# A nanobody against a LexA family protein from Pseudomonadaceae

The nanobody covered a patch of strands and loops on its target, a LexA family protein from Pseudomonadaceae. The strands offered a hydrophobic cluster of tryptophan, phenylalanine, isoleucine and proline, bordered by acidic side chains and an arginine. All structures and outcomes here came from a structure prediction model rather than from measurement, and real binding may differ.

Target sequence: MLTQLPHLSLSQIPLPLQLCKLKAGFPSPALDYVEDRLTLNDVVKLDPRYCYLCQIDGDSMIDFGIHPGDVAVISRKEPARPGKIVVISIDGQNTLKLLSEDDHGPVLLAGNSAYKPIRPGDGEEWVFHGVLIACTRLF

Starting nanobody: QLQLVESGGGLVQAGGSMRLSCAASGSISNYYMGWHRQAPGKQRELVAAIKSDSTKYDDSVKGRFTISRDNTKNTVYLQMNSLKVEDTAVYYCARGVFRDWDLGAYWGQGTQVTVSS

This is the structural model for those sequences.
Amino acid sequence: MLTQLPHLSLSQIPLPLQLCKLKAGFPSPALDYVEDRLTLNDVVKLDPRYCYLCQIDGDSMIDFGIHPGDVAVISRKEPARPGKIVVISIDGQNTLKLLSEDDHGPVLLAGNSAYKPIRPGDGEEWVFHGVLIACTRLF
Amino acid sequence: QLQLVESGGGLVQAGGSMRLSCAASGSISNYYMGWHRQAPGKQRELVAAIKSDSTKYDDSVKGRFTISRDNTKNTVYLQMNSLKVEDTAVYYCARGVFRDWDLGAYWGQGTQVTVSS
Repeated sequence: MLTQLPHLSLSQIPLPLQLCKLKAGFPSPALDYVEDRLTLNDVVKLDPRYCYLCQIDGDSMIDFGIHPGDVAVISRKEPARPGKIVVISIDGQNTLKLLSEDDHGPVLLAGNSAYKPIRPGDGEEWVFHGVLIACTRLF
Repeated sequence: QLQLVESGGGLVQAGGSMRLSCAASGSISNYYMGWHRQAPGKQRELVAAIKSDSTKYDDSVKGRFTISRDNTKNTVYLQMNSLKVEDTAVYYCARGVFRDWDLGAYWGQGTQVTVSS
């Protein structure tokens, strides 16, 4: 289950990107490099013309590391192809599913074994609302 | 990655017939399959679509064109009869999960159909 968040004006303040990976808990000082300066929007590839935010309100995608309380970035521009996690409406309820396929056509899968696969032809139309491109989590 | 390969295009006189084929490298079952066309200087437009037994045609081709499919060969066909000069275009095959072809449908490279008077 998803809750769409209100449209917000995002900050354009660029932040330094550390080029040294954090392995042994020793970060490279950001002050020692000025190779890349990115906004948070650049990191998550957010384009306000095509993207919106949703808060995750369920456990159907936990196998993909998507947890309740996460804020997902959803792109309406990203193509809806097999291998993508999509926001879909089925019977008026928005949900996240992995778009997949097999020899019988497209299939929607949860990232949680408690949920059954969904196939077309069961009487409802799938309404596409975008592709998940990023998740953010506050600790 | 799915590939769609169109064939059967060429030159034909007005009033003639032609059959286009679209061979898919994967399943076409339970997908929207469609033929689109693009004439020079014009936007690509839907000509015909099929899903399961349901078909849809542009008004300009109703009664003249027939879309069909063979799921065992993963192939979609467009039978074009009573061809007119206005039918001259590049014809593209598409496969989509959703009715809106802009939502990540796969497209072929196209085949030229030229109708001479």

At the start, the binder's CDR3 loop lay over the hydrophobic cluster, while CDR1 met the stretch around target E101 and H104. Each candidate introduced one or more swaps into the working design, meaning the best binder up to that point.

## CDR3 and the hydrophobic strands

Candidate 1 was R95Y/V97I/F98P. Binder R95 had formed a salt bridge with target E101, V97 had rested on target P106 and W126, and F98 had nestled among target A80, I88, W126 and F128. Predicted affinity decreased sharply, and the swaps were dropped. The binder could no longer be placed reliably. Proline removes both the aromatic ring and a backbone NH, making it a plausible culprit, although the other swaps may have contributed.

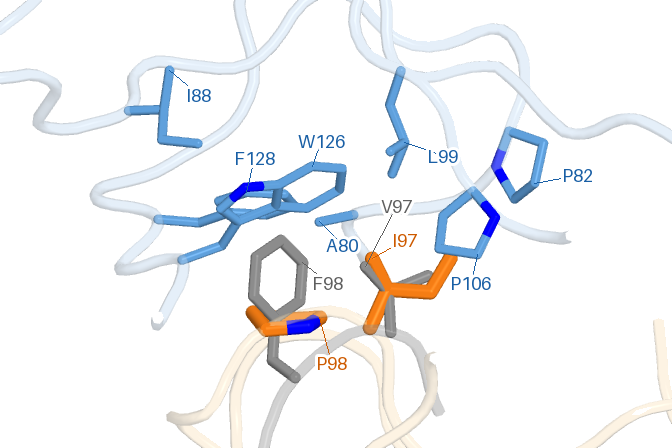
V97I/F98P near target I88, P106, W126 and F128, with old side chains in gray, new ones in orange and target residues in blue. Dashes in these pictures mark polar contacts in a single prediction; the description keeps to bonds found in a majority of the models.

Candidate 2, R99Y, replaced an arginine that had formed a salt bridge with target E125. The swap was predicted to be strongly deleterious and was discarded. Tyrosine only grazed E125, which suggested that the loop had given up a charge pair for a bulky ring with nowhere useful to sit.

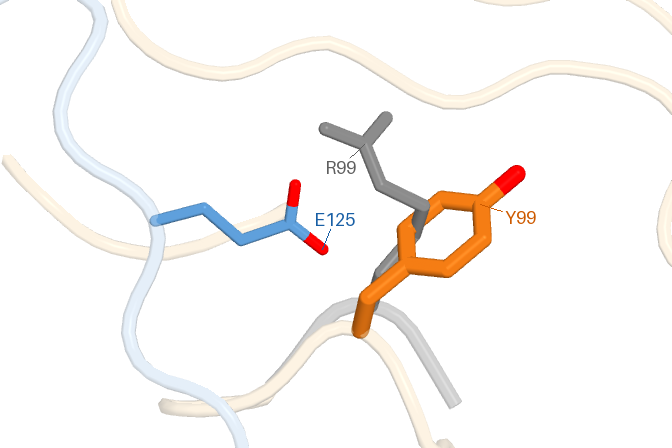
R99Y beside target E125.

Candidate 3 combined S54G/G96S/R99S. Of the original residues, only R99 had a steady partner, target E125. The set was predicted to be about neutral, so the starting sequence remained the working design. S99 scarcely reached E125, while binder L103 gained a backbone hydrogen bond with target A80. The salt bridge therefore appeared dispensable with a small replacement, unless the accompanying swaps had compensated for it.

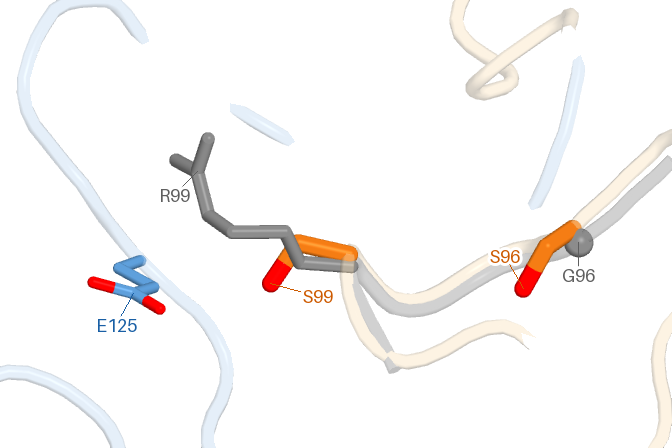
G96S/R99S with target E125.

Candidate 4, D100N, changed an aspartate that had no lasting contact with the target. Predicted affinity increased, and this became the working design. N100 lay against target V127 and F128 and hydrogen-bonded to the F128 backbone. Binder F98 now reached target L99, and binder R99 added packing against target E125 and a backbone hydrogen bond with target W126. Unlike a carboxylate, an amide can donate a hydrogen bond to a backbone carbonyl, and it is easier to bury. Both properties probably helped CDR3 settle along the strand.

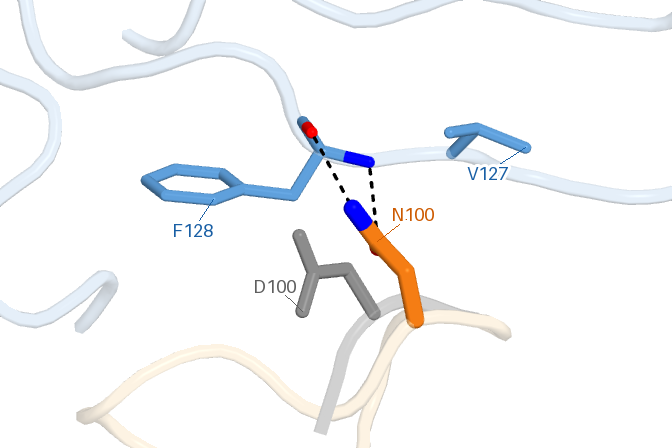
D100N at target V127 and F128, with the old binder overlaid on the new pose.

## CDR1 and the neighboring CDR3 contacts

Candidate 5, Y31S, shortened a CDR1 residue that had hydrogen-bonded to target E101 and covered target G105 and P106. A large decrease in predicted affinity followed, and tyrosine was kept. Serine made only glancing contact with P106, and binder Y106 lost a hydrogen bond to target R81. Serine retained a hydroxyl but presumably lacked the reach and flat packing surface of the ring.

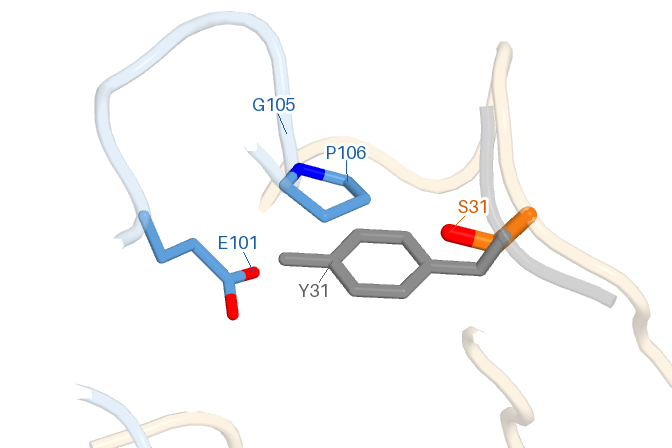
Y31S facing target E101, G105 and P106.

Candidate 6 was V97Q/F98H. V97 had touched target P106 and W126, and F98 had contacted target A80, I88, L99, W126 and F128. The pair was predicted to be highly deleterious and was not kept. No dependable binding pose emerged. Both swaps put more polar groups against a hydrophobic surface, where shedding their water would probably have been costly.

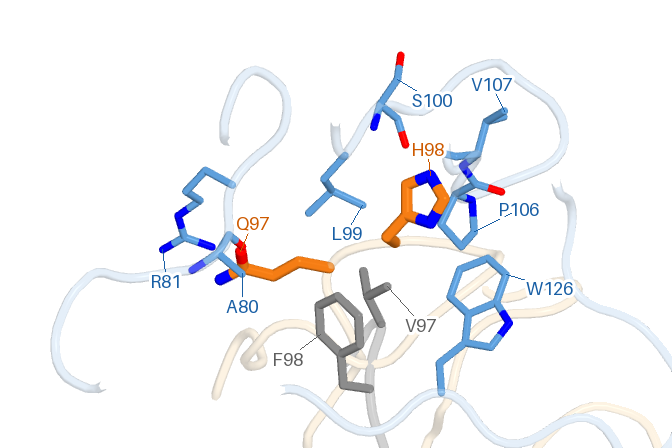
V97Q/F98H overlaid on the earlier design's pose, near target A80, L99, P106 and W126.

Candidate 7 paired N30M/D102Y. N30 had hydrogen-bonded to the backbone of target H104 and leaned on target P120, while D102 had bonded to the backbone of target A80 and touched target F128. Predicted affinity fell steeply, leaving the working design unchanged. M30 merely brushed the target, and Y102 found no steady partner. Binder L103 traded its contacts with target K77 and P79 for F128. The larger side chains seemed to sacrifice hydrogen bonds without supplying packing of their own.

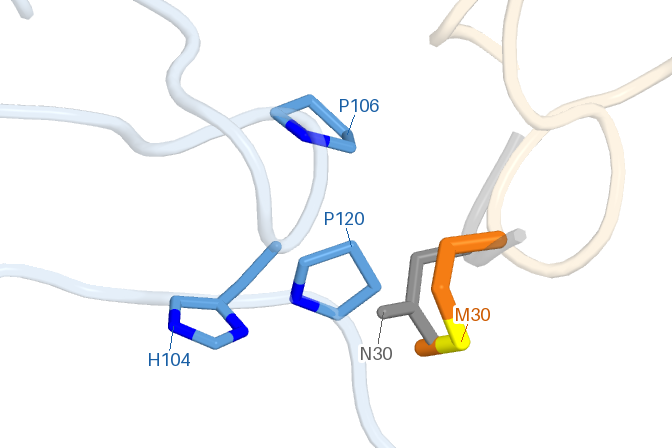
N30M near target H104, P106 and P120.

## The rim around target A80 and R81

Candidate 8 was N100L/Y106E. N100 had engaged target V127 and F128, including the F128 backbone, and Y106 had lain against target R81 and hydrogen-bonded to it. The combination was predicted to be strongly deleterious and was set aside. E106 formed a salt bridge with R81, but the pose shifted, L100 made no steady contact, and binder R99 lost its backbone bond with target W126. The new charge pair apparently could not make up for a weaker hold on the strand.

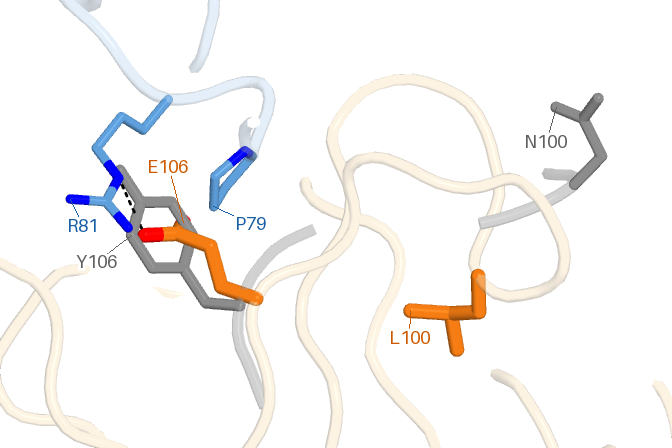
N100L/Y106E with target P79 and R81, the old binder superimposed on the new pose.

Candidate 9 carried N30W/D102F/G104Q. N30 had contacted target H104 and P120, D102 had contacted target A80 and F128, and the G104 backbone had hydrogen-bonded to target R81. Predicted affinity decreased greatly, and none of the swaps was retained. The pose was too uncertain to interpret. Added bulk or lost polar contacts could have been responsible.

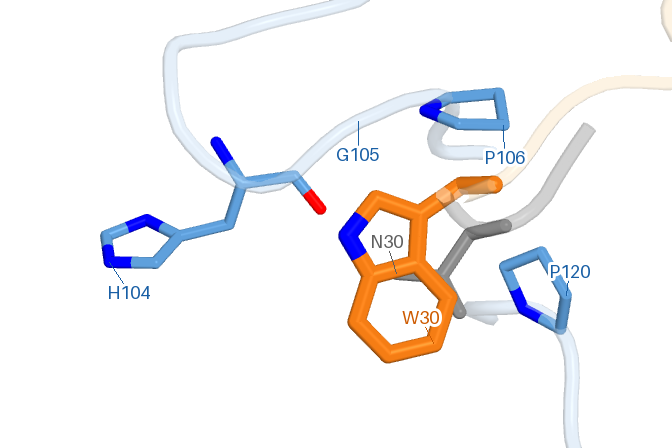
N30W beside target H104, G105, P106 and P120.

Candidate 10 was K51D/R95F/G104A. In CDR2, K51 had hydrogen-bonded to the backbone of target E124. R95 by now only skimmed target E101, and G104 held its backbone bond to target R81. These swaps were predicted to be severely deleterious and were rejected. The model gave no reliable placement. Aspartate would have been a poor substitute for a hydrogen-bond donor beside an acidic loop, though its effect was not isolated.

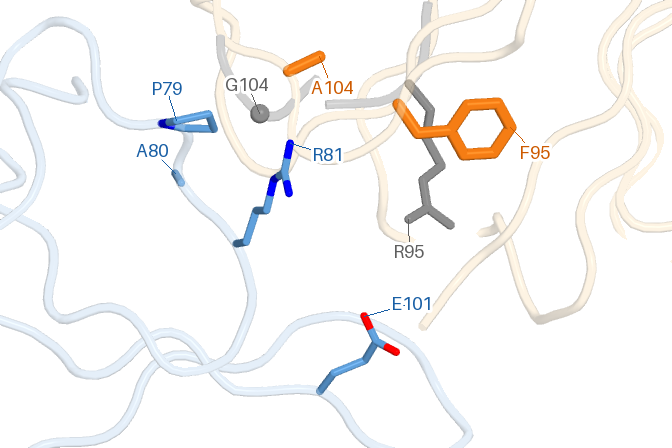
R95F/G104A with target P79, A80, R81 and E101.

## CDR2 at the acidic loop, CDR3 along the strand and rim

Candidate 11 introduced S52M/R99G/D102E. S52 had hardly reached target D122. R99 had paired with target E125 and shared a backbone hydrogen bond with target W126, and D102 had contacted target A80 and F128. The set was predicted to be beneficial, and all three swaps joined N100 in the working design.

M52 stretched across target P120, G121 and D122, G99 kept the backbone bond, and E102 rested against target A80 and F128. Binder Y32 gained hydrogen bonds to the backbone of target E124 and W126, and the binder's D53 backbone bonded to target D122. Closer engagement of this acidic loop may have outweighed the loss of the salt bridge and of some packing by binder F98, but no single swap could be credited.

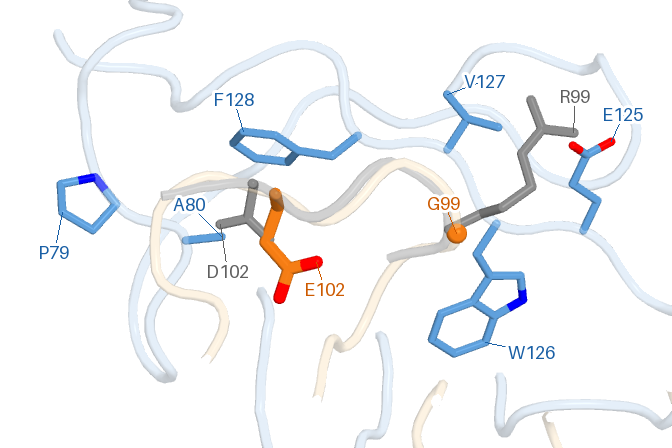
R99G/D102E near target A80, E125, W126 and F128.

Candidate 12, G104N, added a side chain where glycine had bonded to target R81 through its backbone. Predicted affinity decreased, so glycine stayed. The bond survived, but binder E102 lost its packing against target A80 and F128, and binder L103 lost target E78. Glycine's small size or flexibility probably helped its neighbors seat themselves.

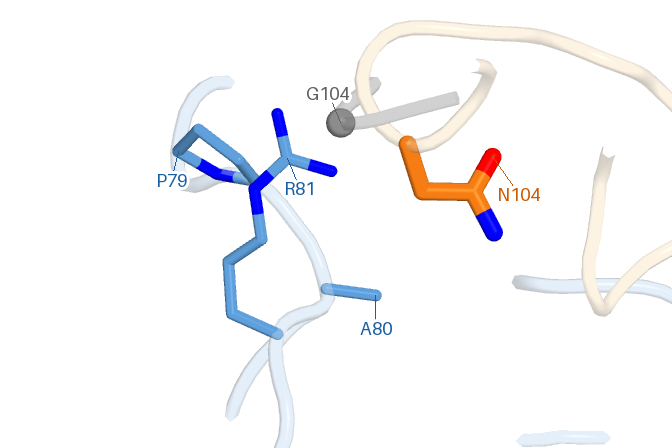
G104N next to target P79, A80 and R81.

Candidate 13 was R95I/F98Y/G104S. R95 had lightly touched target E101, F98 had sat against target I88, W126, V127 and F128, and G104 had bonded to target R81. The trio was predicted to be strongly deleterious and was abandoned. With no trustworthy pose, the cause remained open. A hydroxyl in the hydrophobic cluster was one possibility, and the loss of glycine at binder position 104 was another.

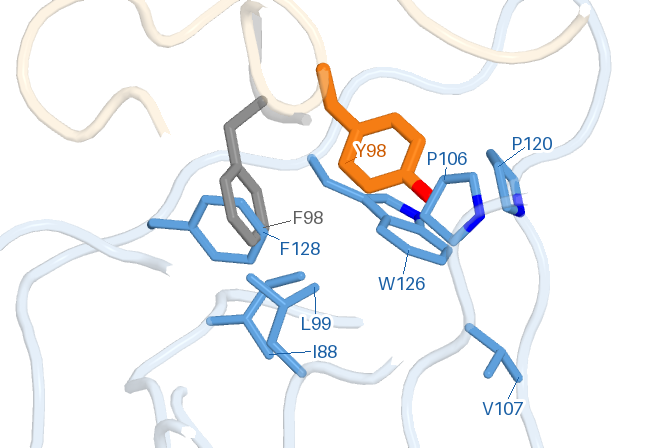
F98Y among target I88, L99, P106, W126 and F128.

Candidate 14, S54L, replaced a serine that now hydrogen-bonded to target D122 and to the backbone of target G123. Predicted affinity dropped sharply, and serine was retained. The binder had no well-defined position on the target. Leucine could not reproduce the hydroxyl's bonds and probably crowded this polar turn. Glycine had been tolerated here in candidate 3, but the position had not yet engaged the target then.

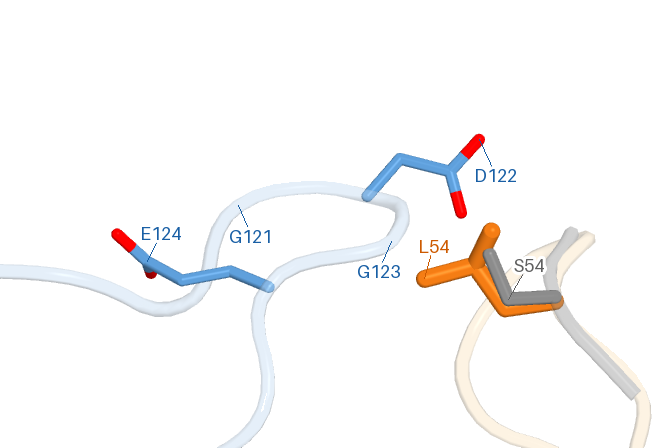
S54L overlaid on the earlier design's pose, beside target G121, D122, G123 and E124.

Candidate 15 combined K51Q/N100R. K51 had bonded to the backbone of target E124, and N100 had bonded to that of target F128 while touching target V127. A large loss of affinity was predicted, and neither swap was carried forward. The complex could not be modelled with confidence. Arginine may have been too long for the asparagine site, and glutamine removed a positive charge beside the acidic loop.

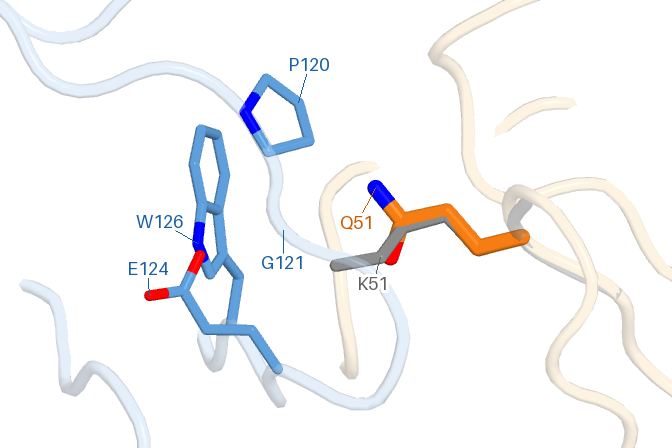
K51Q placed on the earlier design's pose, near target P120, G121, E124 and W126.

Candidate 16 was E102M/L103D. E102 had rested on target A80 and F128, while L103 had lain along target K77, E78 and P79 and shared a backbone bond with A80. The pair was predicted to be highly deleterious, and the working design stood. M102 still touched F128, but D103 made only faint contacts. Binder R95 regained its salt bridge with target E101, while CDR1 and CDR2 lost contacts. A short, charged side chain was probably unable to replace leucine's packing along the rim.

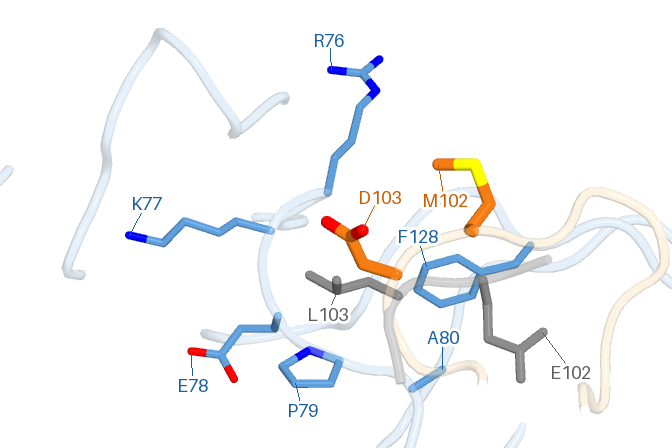
E102M/L103D against target K77, E78, P79, A80 and F128.

Candidate 17 paired K51R/D53S. K51 had bonded to the backbone of target E124. D53 had bonded through its own backbone to target D122, with the two negative charges close together. Predicted affinity increased, and both swaps entered the working design. R51 lay against target P120 and W126 and hydrogen-bonded to the backbone of target G121 and E124. S53 kept the backbone bond and added a side-chain bond to D122. The broader guanidinium group and relief of charge repulsion may both have helped.

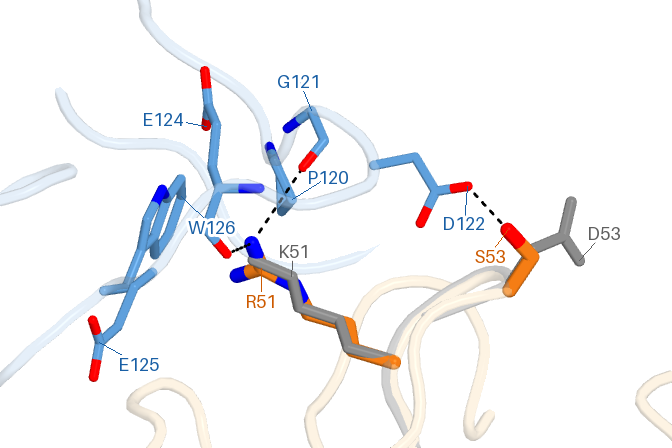
K51R/D53S at target P120, G121, D122, E124 and W126.

Candidate 18 was G99V/E102F. G99 had shared a backbone bond with target W126, and E102 had touched target A80 and F128. The swaps were predicted to be strongly deleterious and were dropped. V99 kept the bond and added contact with target E125 and V127, but F102 had no steady partner. Binder Y32 and R51 lost contacts with target W126, and binder S54 lost its backbone bond to target D122. The added bulk may have disturbed the fit of the neighboring loops.

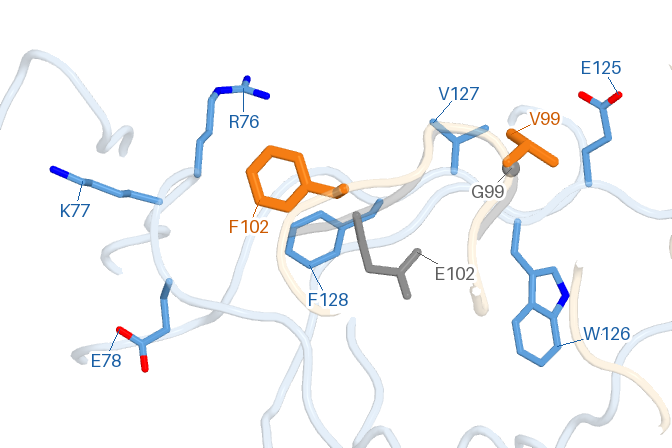
G99V/E102F with target K77, E125, W126, V127 and F128.

## The whole interface

The best design was candidate 17, which carried K51R/S52M/D53S/R99G/D100N/D102E. Its predicted affinity was far higher than that of the starting nanobody, and its interface was modelled with confidence.

Final nanobody: QLQLVESGGGLVQAGGSMRLSCAASGSISNYYMGWHRQAPGKQRELVAAIRMSSTKYDDSVKGRFTISRDNTKNTVYLQMNSLKVEDTAVYYCARGVFGNWELGAYWGQGTQVTVSS

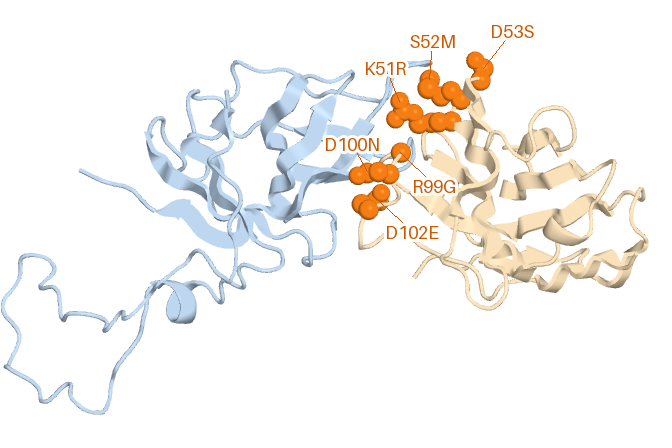
The final complex, with the target in pale blue, the binder in pale orange and side chains that differ from the start as orange spheres.

The predictions favored a hydrophobic center surrounded by hydrogen bonds, many of them to the target's backbone. Binder V97 and F98 covered the cluster around target W126, with a neutral amide at binder position 100 securing the strand. In CDR1, Y31 supplied both a ring and a hydroxyl, while N30 and Y32 bonded to the target backbone. The acidic loop around target D122 suited a CDR2 with arginine at 51, methionine at 52 and small hydroxyl side chains at 53 and 54. The rim suited binder L103 followed by glycine.

On the evidence of single swaps, the predictions disfavored serine at binder position 31, leucine at 54, tyrosine at 99 and asparagine at 104. Combined swaps argued less directly against polar groups at 97 and 98, aromatic rings at 102, and acidic residues at 51, 53 or 103. Overall, they favored close packing and well-placed hydrogen bonds over salt bridges or extra bulk.